The target is a DUF3850 domain-containing protein. Its site is a largely hydrophobic surface of β-strands, whose exposed backbone offers hydrogen bonds, together with the nearby N-terminus.

Target sequence: MAKHELKIKSEHFMNVVKGIKKAEIRYNDRNYKVGDFLVLHEIDGHGNRTGNQCDVIISHILDDAEYLRDGYVMLSIGVMSMFVLQNEATSDEQ

Starting 76-residue minibinder: QKLKPVYSNFIGNPDLDRMHEKIVKKYRAGDPNWKKDAKKAYKKYFRQLFKGQGESDEFYDEAAEMAADMFEEAAQ

Predicted starting complex, target first:
């Protein structure tokens, strides 16, 4: 099993976290396999990492050139966890 | 800066939400069994997620180990 670090725009990040977005289409330069994990790093509209991440597991891979451009796969994903970057402060909510 | 673990609180998967709440609580409390309990929880979740796909018990052990390691790394 491998872990892959990927960037994802805030709009799509939130939909993955909400469980609405259950698939990712990616160029398969990483040789993705079922059971691999993705760490999806959120980026803002300027391309900067927000510090938030969502960890997912690949449950299925569609690799079919009839429906996808050559070299692209559709990764079915299951959400595992979400982590939010937060400064340690005396905040009431921590 | 320090990352804080956050769990998913949506959508028709209350078991996943409860699982993450328990893991986060134990981790934040410094419970020495947090990682062992997290692996047990992830294994149960992955068994449901991959149900019917013919995966071995070794697959689930490896996935759970990886998931717990990823949680630990991100939460530090």
């Amino acid at each position: 099993m491998a872990k892959h670090e990927l960037k994802i725009k805030s709009e799509h990040f939130m939909n993955v976290v909400k469980g609405i977005k259950k698939a990712e289409i990616r160029y398969n330069d990483r040789n993705y396999k079922v059971g691999d994990f993705l760490v999806l790093h959120e980026i803002d509209g300027h391309g900067n990492r927000t510090g938030n991440q969502c960890d997912v597991i690949i449950s299925h891979i569609l690799d079919d050139a009839e429906y996808l451009r050559d070299g692209y796969v559709m990764l079915s994903i299951g959400v595992m966890s979400m982590f939010v970057l937060q400064n340690e402060a005396t905040s009431d909510e921590q | 800066q320090k990352l804080k673990p956050v769990y998913s609180n949506f959508i028709g998967n209350p078991d996943l939400d409860r699982m993450h709440e328990k893991i986060v609580k134990k981790y934040r409390a410094g419970d020495p069994n947090w990682k062992k309990d997290a692996k047990k929880a992830y294994k149960k979740y992955f068994r449901q997620l991959f149900k019917g796909q013919g995966e071995s018990d070794e697959f689930y052990d490896e996935a759970a180990e990886m998931a717990a390691d990823m949680f630990e790394e991100a939460a530090q």

All structures and binding effects described here are computed, not measured.

## Trial 1

F46W+F59Y alters binder Phe46, which rests on target Phe37, Ile57 and Met80, and binder Phe59, which touches target Met1 and Gly35. These mutations greatly weaken predicted binding and are dropped.

Trp46 keeps the same partners and Tyr59 hydrogen-bonds to target Asp36, but the binder shifts and loses hydrogen bonds to the backbone of target Val79 and Ser59. The added bulk may displace it.

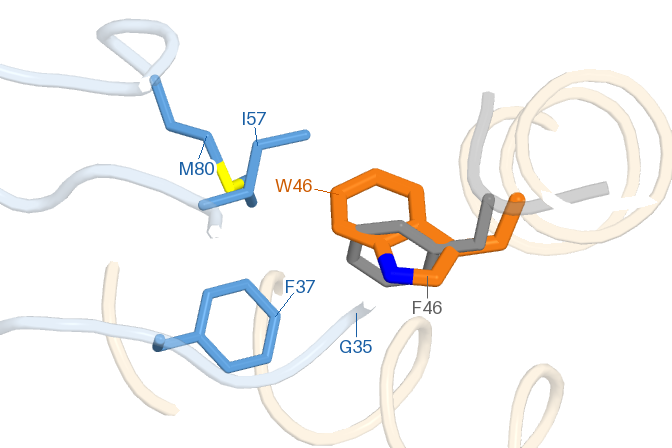
F46W, with the old binder overlaid on the new pose, the old side chain gray, the new one orange, and target Gly35, Phe37, Ile57 and Met80 blue. Only one of the repeated predictions is pictured each time, with dashes for its possible hydrogen bonds; some don't hold up in repeat predictions, and the text doesn't count them.

## Trial 2

P5Q+A63I replaces binder Pro5, a strand residue against target Phe83, and binder Ala63, which reaches only target Met1 from helix 3. Predicted affinity rises, and this becomes the best design so far.

Ile63 extends to target Gly35, Phe37 and Ile57, while Gln5 has no stable contact. Better filling of a hydrophobic patch is the likely reason, although removing proline from a strand may also help.

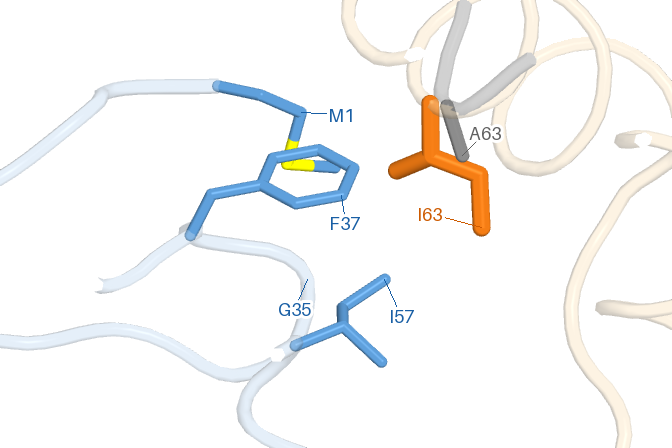
A63I with target Met1, Gly35, Phe37 and Ile57.

## Trial 3

Q1F+F50Y changes binder Gln1, beside target Leu85, and binder Phe50, which lies on target Val34, Ile57 and Ser59. The modelled association deteriorates sharply, and the pair is discarded.

Both positions keep their partners, and Tyr50 adds a hydrogen bond to the backbone of target Ile58. Those to target Val79 and Ser59 disappear, however, so accommodating the hydroxyl may cost more than it returns.

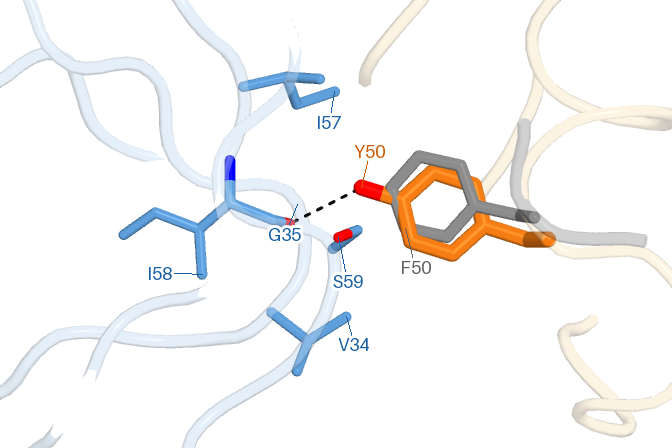
F50Y with target Val34, Ile57, Ile58 and Ser59.

## Trial 4

F10I+F46Y alters binder Phe10, a loop residue on target Val79, and binder Phe46, on target Phe37, Ile57 and Met80. This sequence is predicted to bind far more loosely and is not kept.

Ile10 still touches target Val79, but the binder moves, and its residues 46, 67 and 70 all lose target Met80. A polar hydroxyl probably suits this hydrophobic cluster poorly.

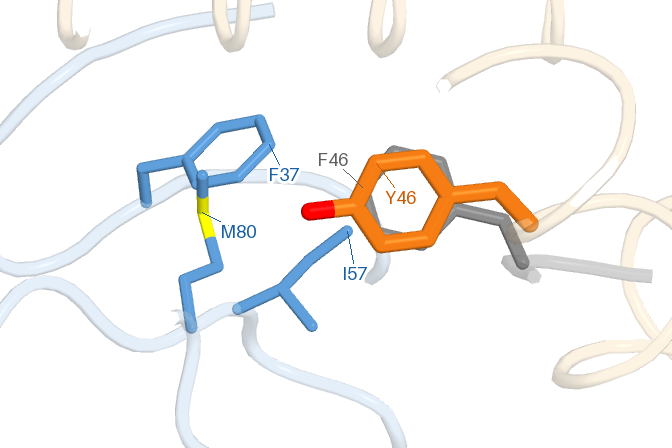
F46Y with target Phe37, Ile57 and Met80.

## Trial 5

M66F+A67F replaces binder Met66, which contacts target Met1, Ala2 and Phe37, and binder Ala67, which faces target Phe37 and Met80. Binding is expected to be greatly reduced, and the mutations are dropped.

The complex cannot be modelled reliably, so there are no new contacts to interpret. Two adjacent rings may be too bulky where helix 3 approaches the target closely.

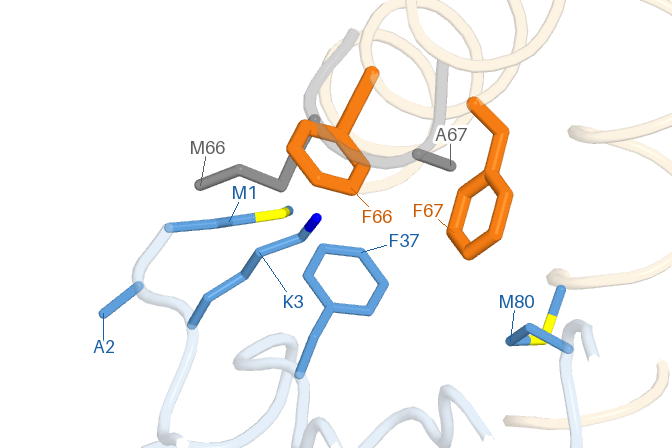
M66F+A67F with target Met1, Ala2, Lys3, Phe37 and Met80.

## Trial 6

F59S+I63T changes binder Phe59 and Ile63, which share target Met1 and Gly35, with Ile63 also covering target Phe37 and Ile57. The predicted effect is strongly unfavorable, and neither mutation is kept.

Ser59 only grazes target Met1. Thr63 retains target Phe37 and hydrogen-bonds to the Gly35 backbone, but the binder shifts. Small polar side chains apparently cannot replace the lost hydrophobic cover.

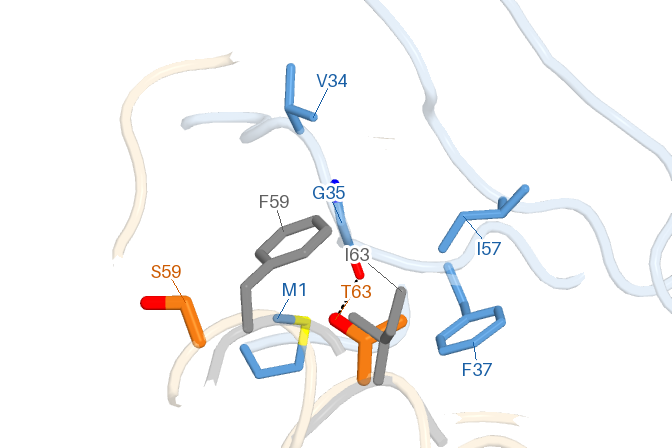
F59S+I63T with target Met1, Gly35, Phe37 and Ile57.

## Trial 7

F46V+M70F alters binder Phe46, on target Phe37, Ile57 and Met80, and binder Met70, which spans target Lys3, Phe37, Asp55 and Met80. The pair greatly weakens computed binding and is discarded.

Val46 reaches only target Met80, and Phe70 only target Lys3 and Phe37. Valine is probably too short, and a rigid ring may follow the surface less well than flexible methionine.

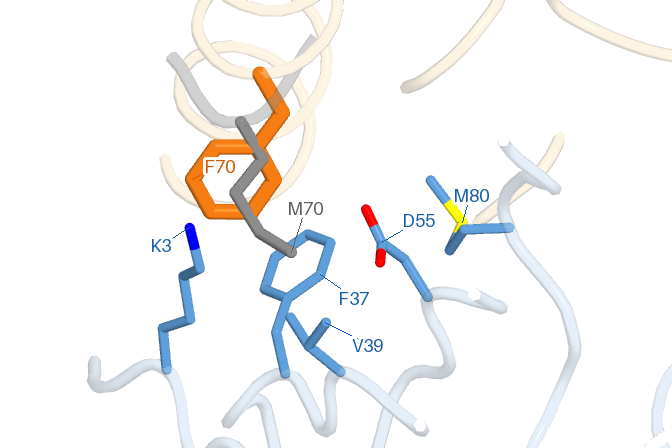
M70F with target Lys3, Phe37, Asp55 and Met80.

## Trial 8

F10H+E62L replaces binder Phe10, against target Val79, and binder Glu62, which touches target Met1 and hydrogen-bonds to its backbone. Predicted affinity falls relative to the best design so far, which stands.

His10 has no persistent partner, and Leu62 touches target Met1 without the hydrogen bond. Either loss could account for the decline.

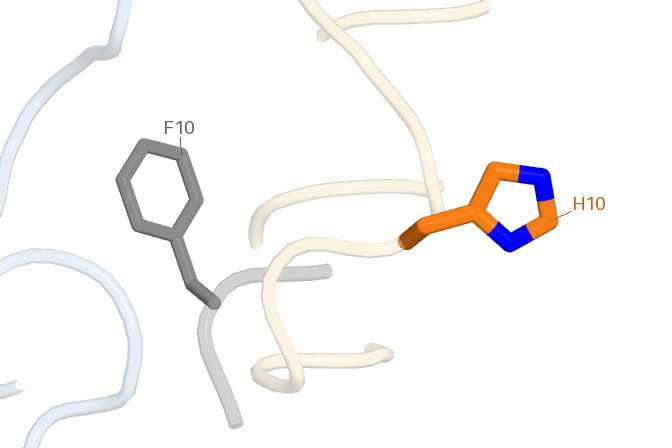
F10H, with the old binder overlaid on the new pose and no target residue near enough to draw.

## Trial 9

K2S+F46G changes binder Lys2, which brushes target Leu85, Gln86 and Glu88, and binder Phe46, on target Phe37, Ile57 and Met80. The modelled association deteriorates, and the pair is dropped.

Neither new residue holds a contact, and the missing ring is the likelier cause. Binder Tyr45 now meets target Met80, but the contacts do not explain why this loss is milder than in earlier trials at position 46.

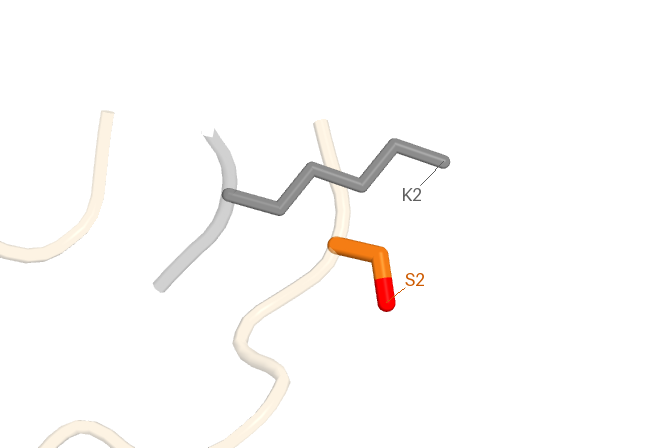
K2S, with the old binder overlaid on the new pose and no target residue near enough to draw.

## Trial 10

L3E+H20F replaces binder Leu3, in marginal contact with target Phe83, and binder His20, which meets target Ser81 from helix 1. This sequence is predicted to bind more tightly and becomes the best design so far.

Phe20 has no stable contact, but binder Glu3 and Gln5 pair backbone to backbone with target Gln86 and Val84, and binder Tyr7 lies against Val84. In the starting design, binder residues 2 and 4 made those bonds, so the strand has slipped by one residue. This alignment may explain the gain, though neither mutation can be credited alone.

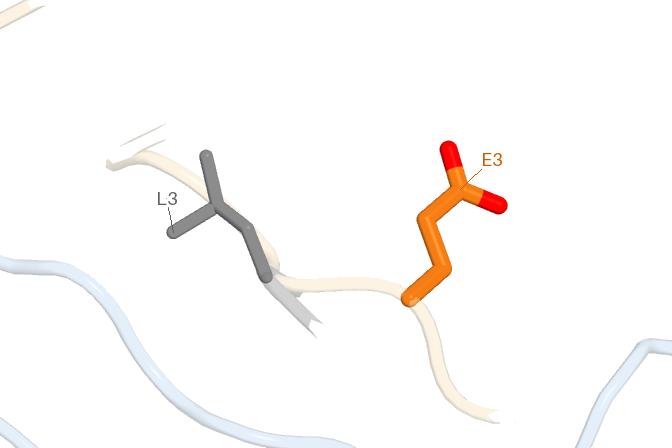
L3E, with the old binder overlaid on the new pose and no target residue near enough to draw.

## Trial 11

Q5E+M19E alters binder Gln5, which pairs with target Val84 and touches Gln86, and binder Met19, which has no regular target partner. Binding is expected to be roughly maintained, and the pair is not adopted.

Glu5 keeps the backbone pairing and adds a hydrogen bond to target Gln86, while binder Ser8 loses its bond to target Ser81. These changes may cancel. Glu19 stays off the interface.

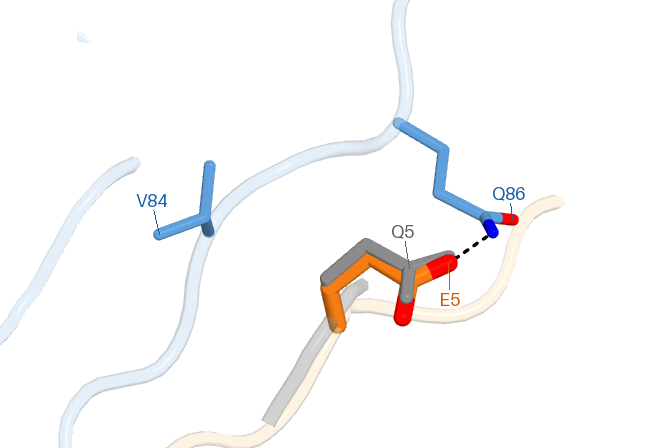
Q5E with target Val84 and Gln86.

## Trial 12

Y7S+I63R changes binder Tyr7, on target Met82 and Val84, and binder Ile63, on target Met1, Phe37 and Ile57. The predicted effect is about neutral, so the best design so far stands.

Ser7 loses target Val84 but preserves backbone pairing with Met82. Arg63 keeps isoleucine's partners and hydrogen-bonds to the backbone of target Gly35, suggesting that its long aliphatic stem can substitute for a hydrophobic side chain.

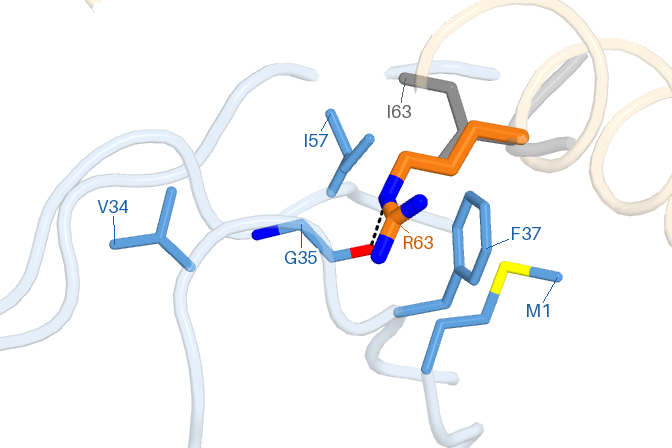
I63R with target Met1, Gly35, Phe37 and Ile57.

## Trial 13

Y45Q+A74L replaces binder Tyr45, which touches target Val79 and hydrogen-bonds to its backbone, and binder Ala74, against target Phe83. The mutations greatly weaken predicted binding and are discarded.

Gln45 keeps the hydrogen bond but not the packing. Leu74 trades target Phe83 for Gln53, Met82 and Val84, while binder Val6, Tyr7 and Ser8 all lose contacts. The larger residue may crowd the paired strands.

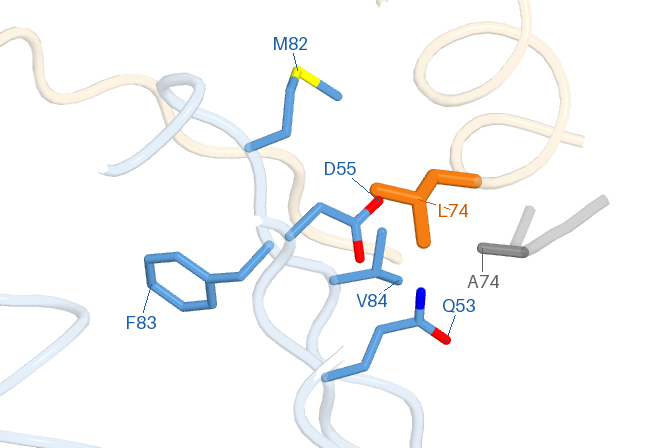
A74L with target Gln53, Met82, Phe83 and Val84.

## Trial 14

Q5L+F10L alters binder Gln5, at target Val84 and Gln86, and binder Phe10, which now rests on target Met80. Predicted affinity rises, making this the best design so far.

Leu5 retains the backbone bond to target Val84, and Leu10 settles among target Val17, Val79, Ser81 and Met82. Leucine probably fits this mostly hydrophobic recess better than a flat ring, although its effect is not isolated.

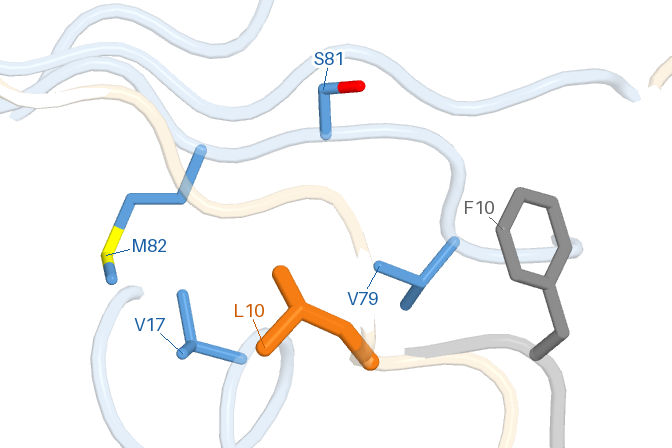
F10L with target Val17, Val79, Ser81 and Met82, the old binder overlaid on the new pose.

## Trial 15

E3S+F46Y changes binder Glu3, backbone-paired with target Gln86, and binder Phe46, now on target Ile57 and Met80. The modelled association deteriorates severely, and the pair is dropped.

Ser3 scarcely reaches target Gln86, and Tyr46 contacts target Phe37 and Ile57 but loses Met80. The same loss accompanies F46Y in trial 4, which points to the hydroxyl, though weaker strand pairing may contribute.

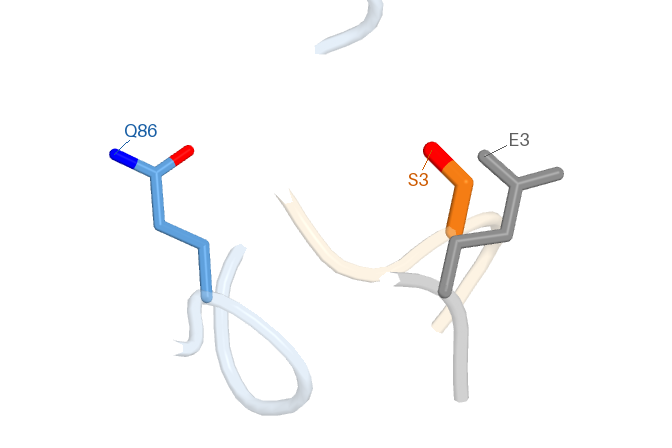
E3S with target Gln86.

## Trial 16

F50S+I63F replaces binder Phe50, on target Val34, Ile57 and Ser59, and binder Ile63, on target Met1, Phe37 and Ile57. This sequence is predicted to bind far more loosely and is not kept.

Phe63 retains its predecessor's partners, whereas Ser50 loses hold of the target, and the backbone bond to target Val84 disappears. Removing the ring at position 50 is the likelier cause, but crowding at 63 cannot be excluded.

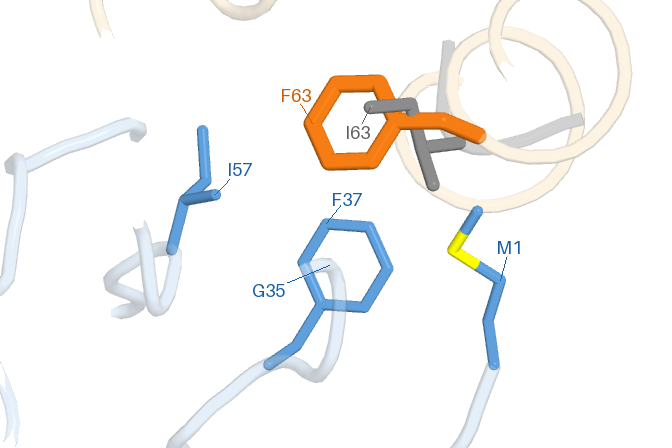
I63F with target Met1, Gly35, Phe37 and Ile57.

## Final design and target preferences

The overall best design comes from trial 14 and carries L3E+P5L+F10L+H20F+A63I. Its predicted binding is far better than that of the starting design, and its interface is modelled with confidence.

Final sequence: QKEKLVYSNLIGNPDLDRMFEKIVKKYRAGDPNWKKDAKKAYKKYFRQLFKGQGESDEFYDEIAEMAADMFEEAAQ

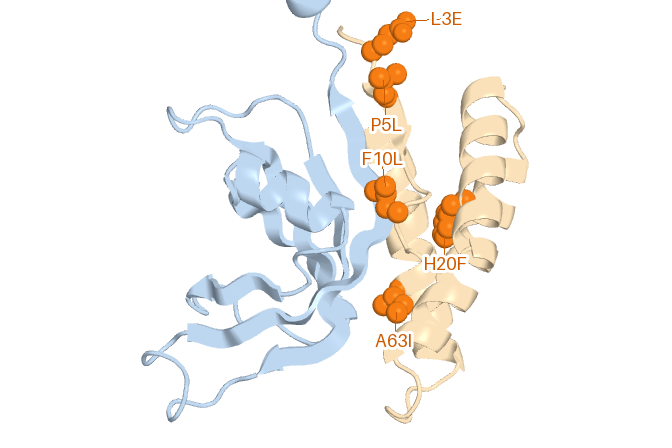
The final complex, with the target pale blue, the binder pale orange and side chains that differ from the start as orange spheres.

Because mutations come in pairs, preferences at single positions remain inferences. The predictions favor a binder strand whose residues 3, 5 and 7 pair with the backbone of target Gln86, Val84 and Met82, with some freedom of side chain at 5 and 7. Just beyond it, they favor leucine at binder position 10, reaching target Val17 and Val79.

On the helices, they favor hydrophobic cover of target Met1, Val34, Phe37, Ile57 and Met80. The binder supplies this with phenylalanine at 46, 50 and 59, flexible methionine at 66 and 70, and isoleucine at 63, where arginine also appears tolerated. Around this core, binder Tyr45 and Gln53 hydrogen-bond to the target backbone, and binder Glu73 forms a salt bridge with target Lys3.

The predictions disfavor replacing binder Phe46 or Phe50, even with tyrosine, placing small polar residues at 59 and 63, and enlarging binder Ala67 or Ala74. A new hydrogen bond does not appear to repay the disruption of existing packing or backbone bonds.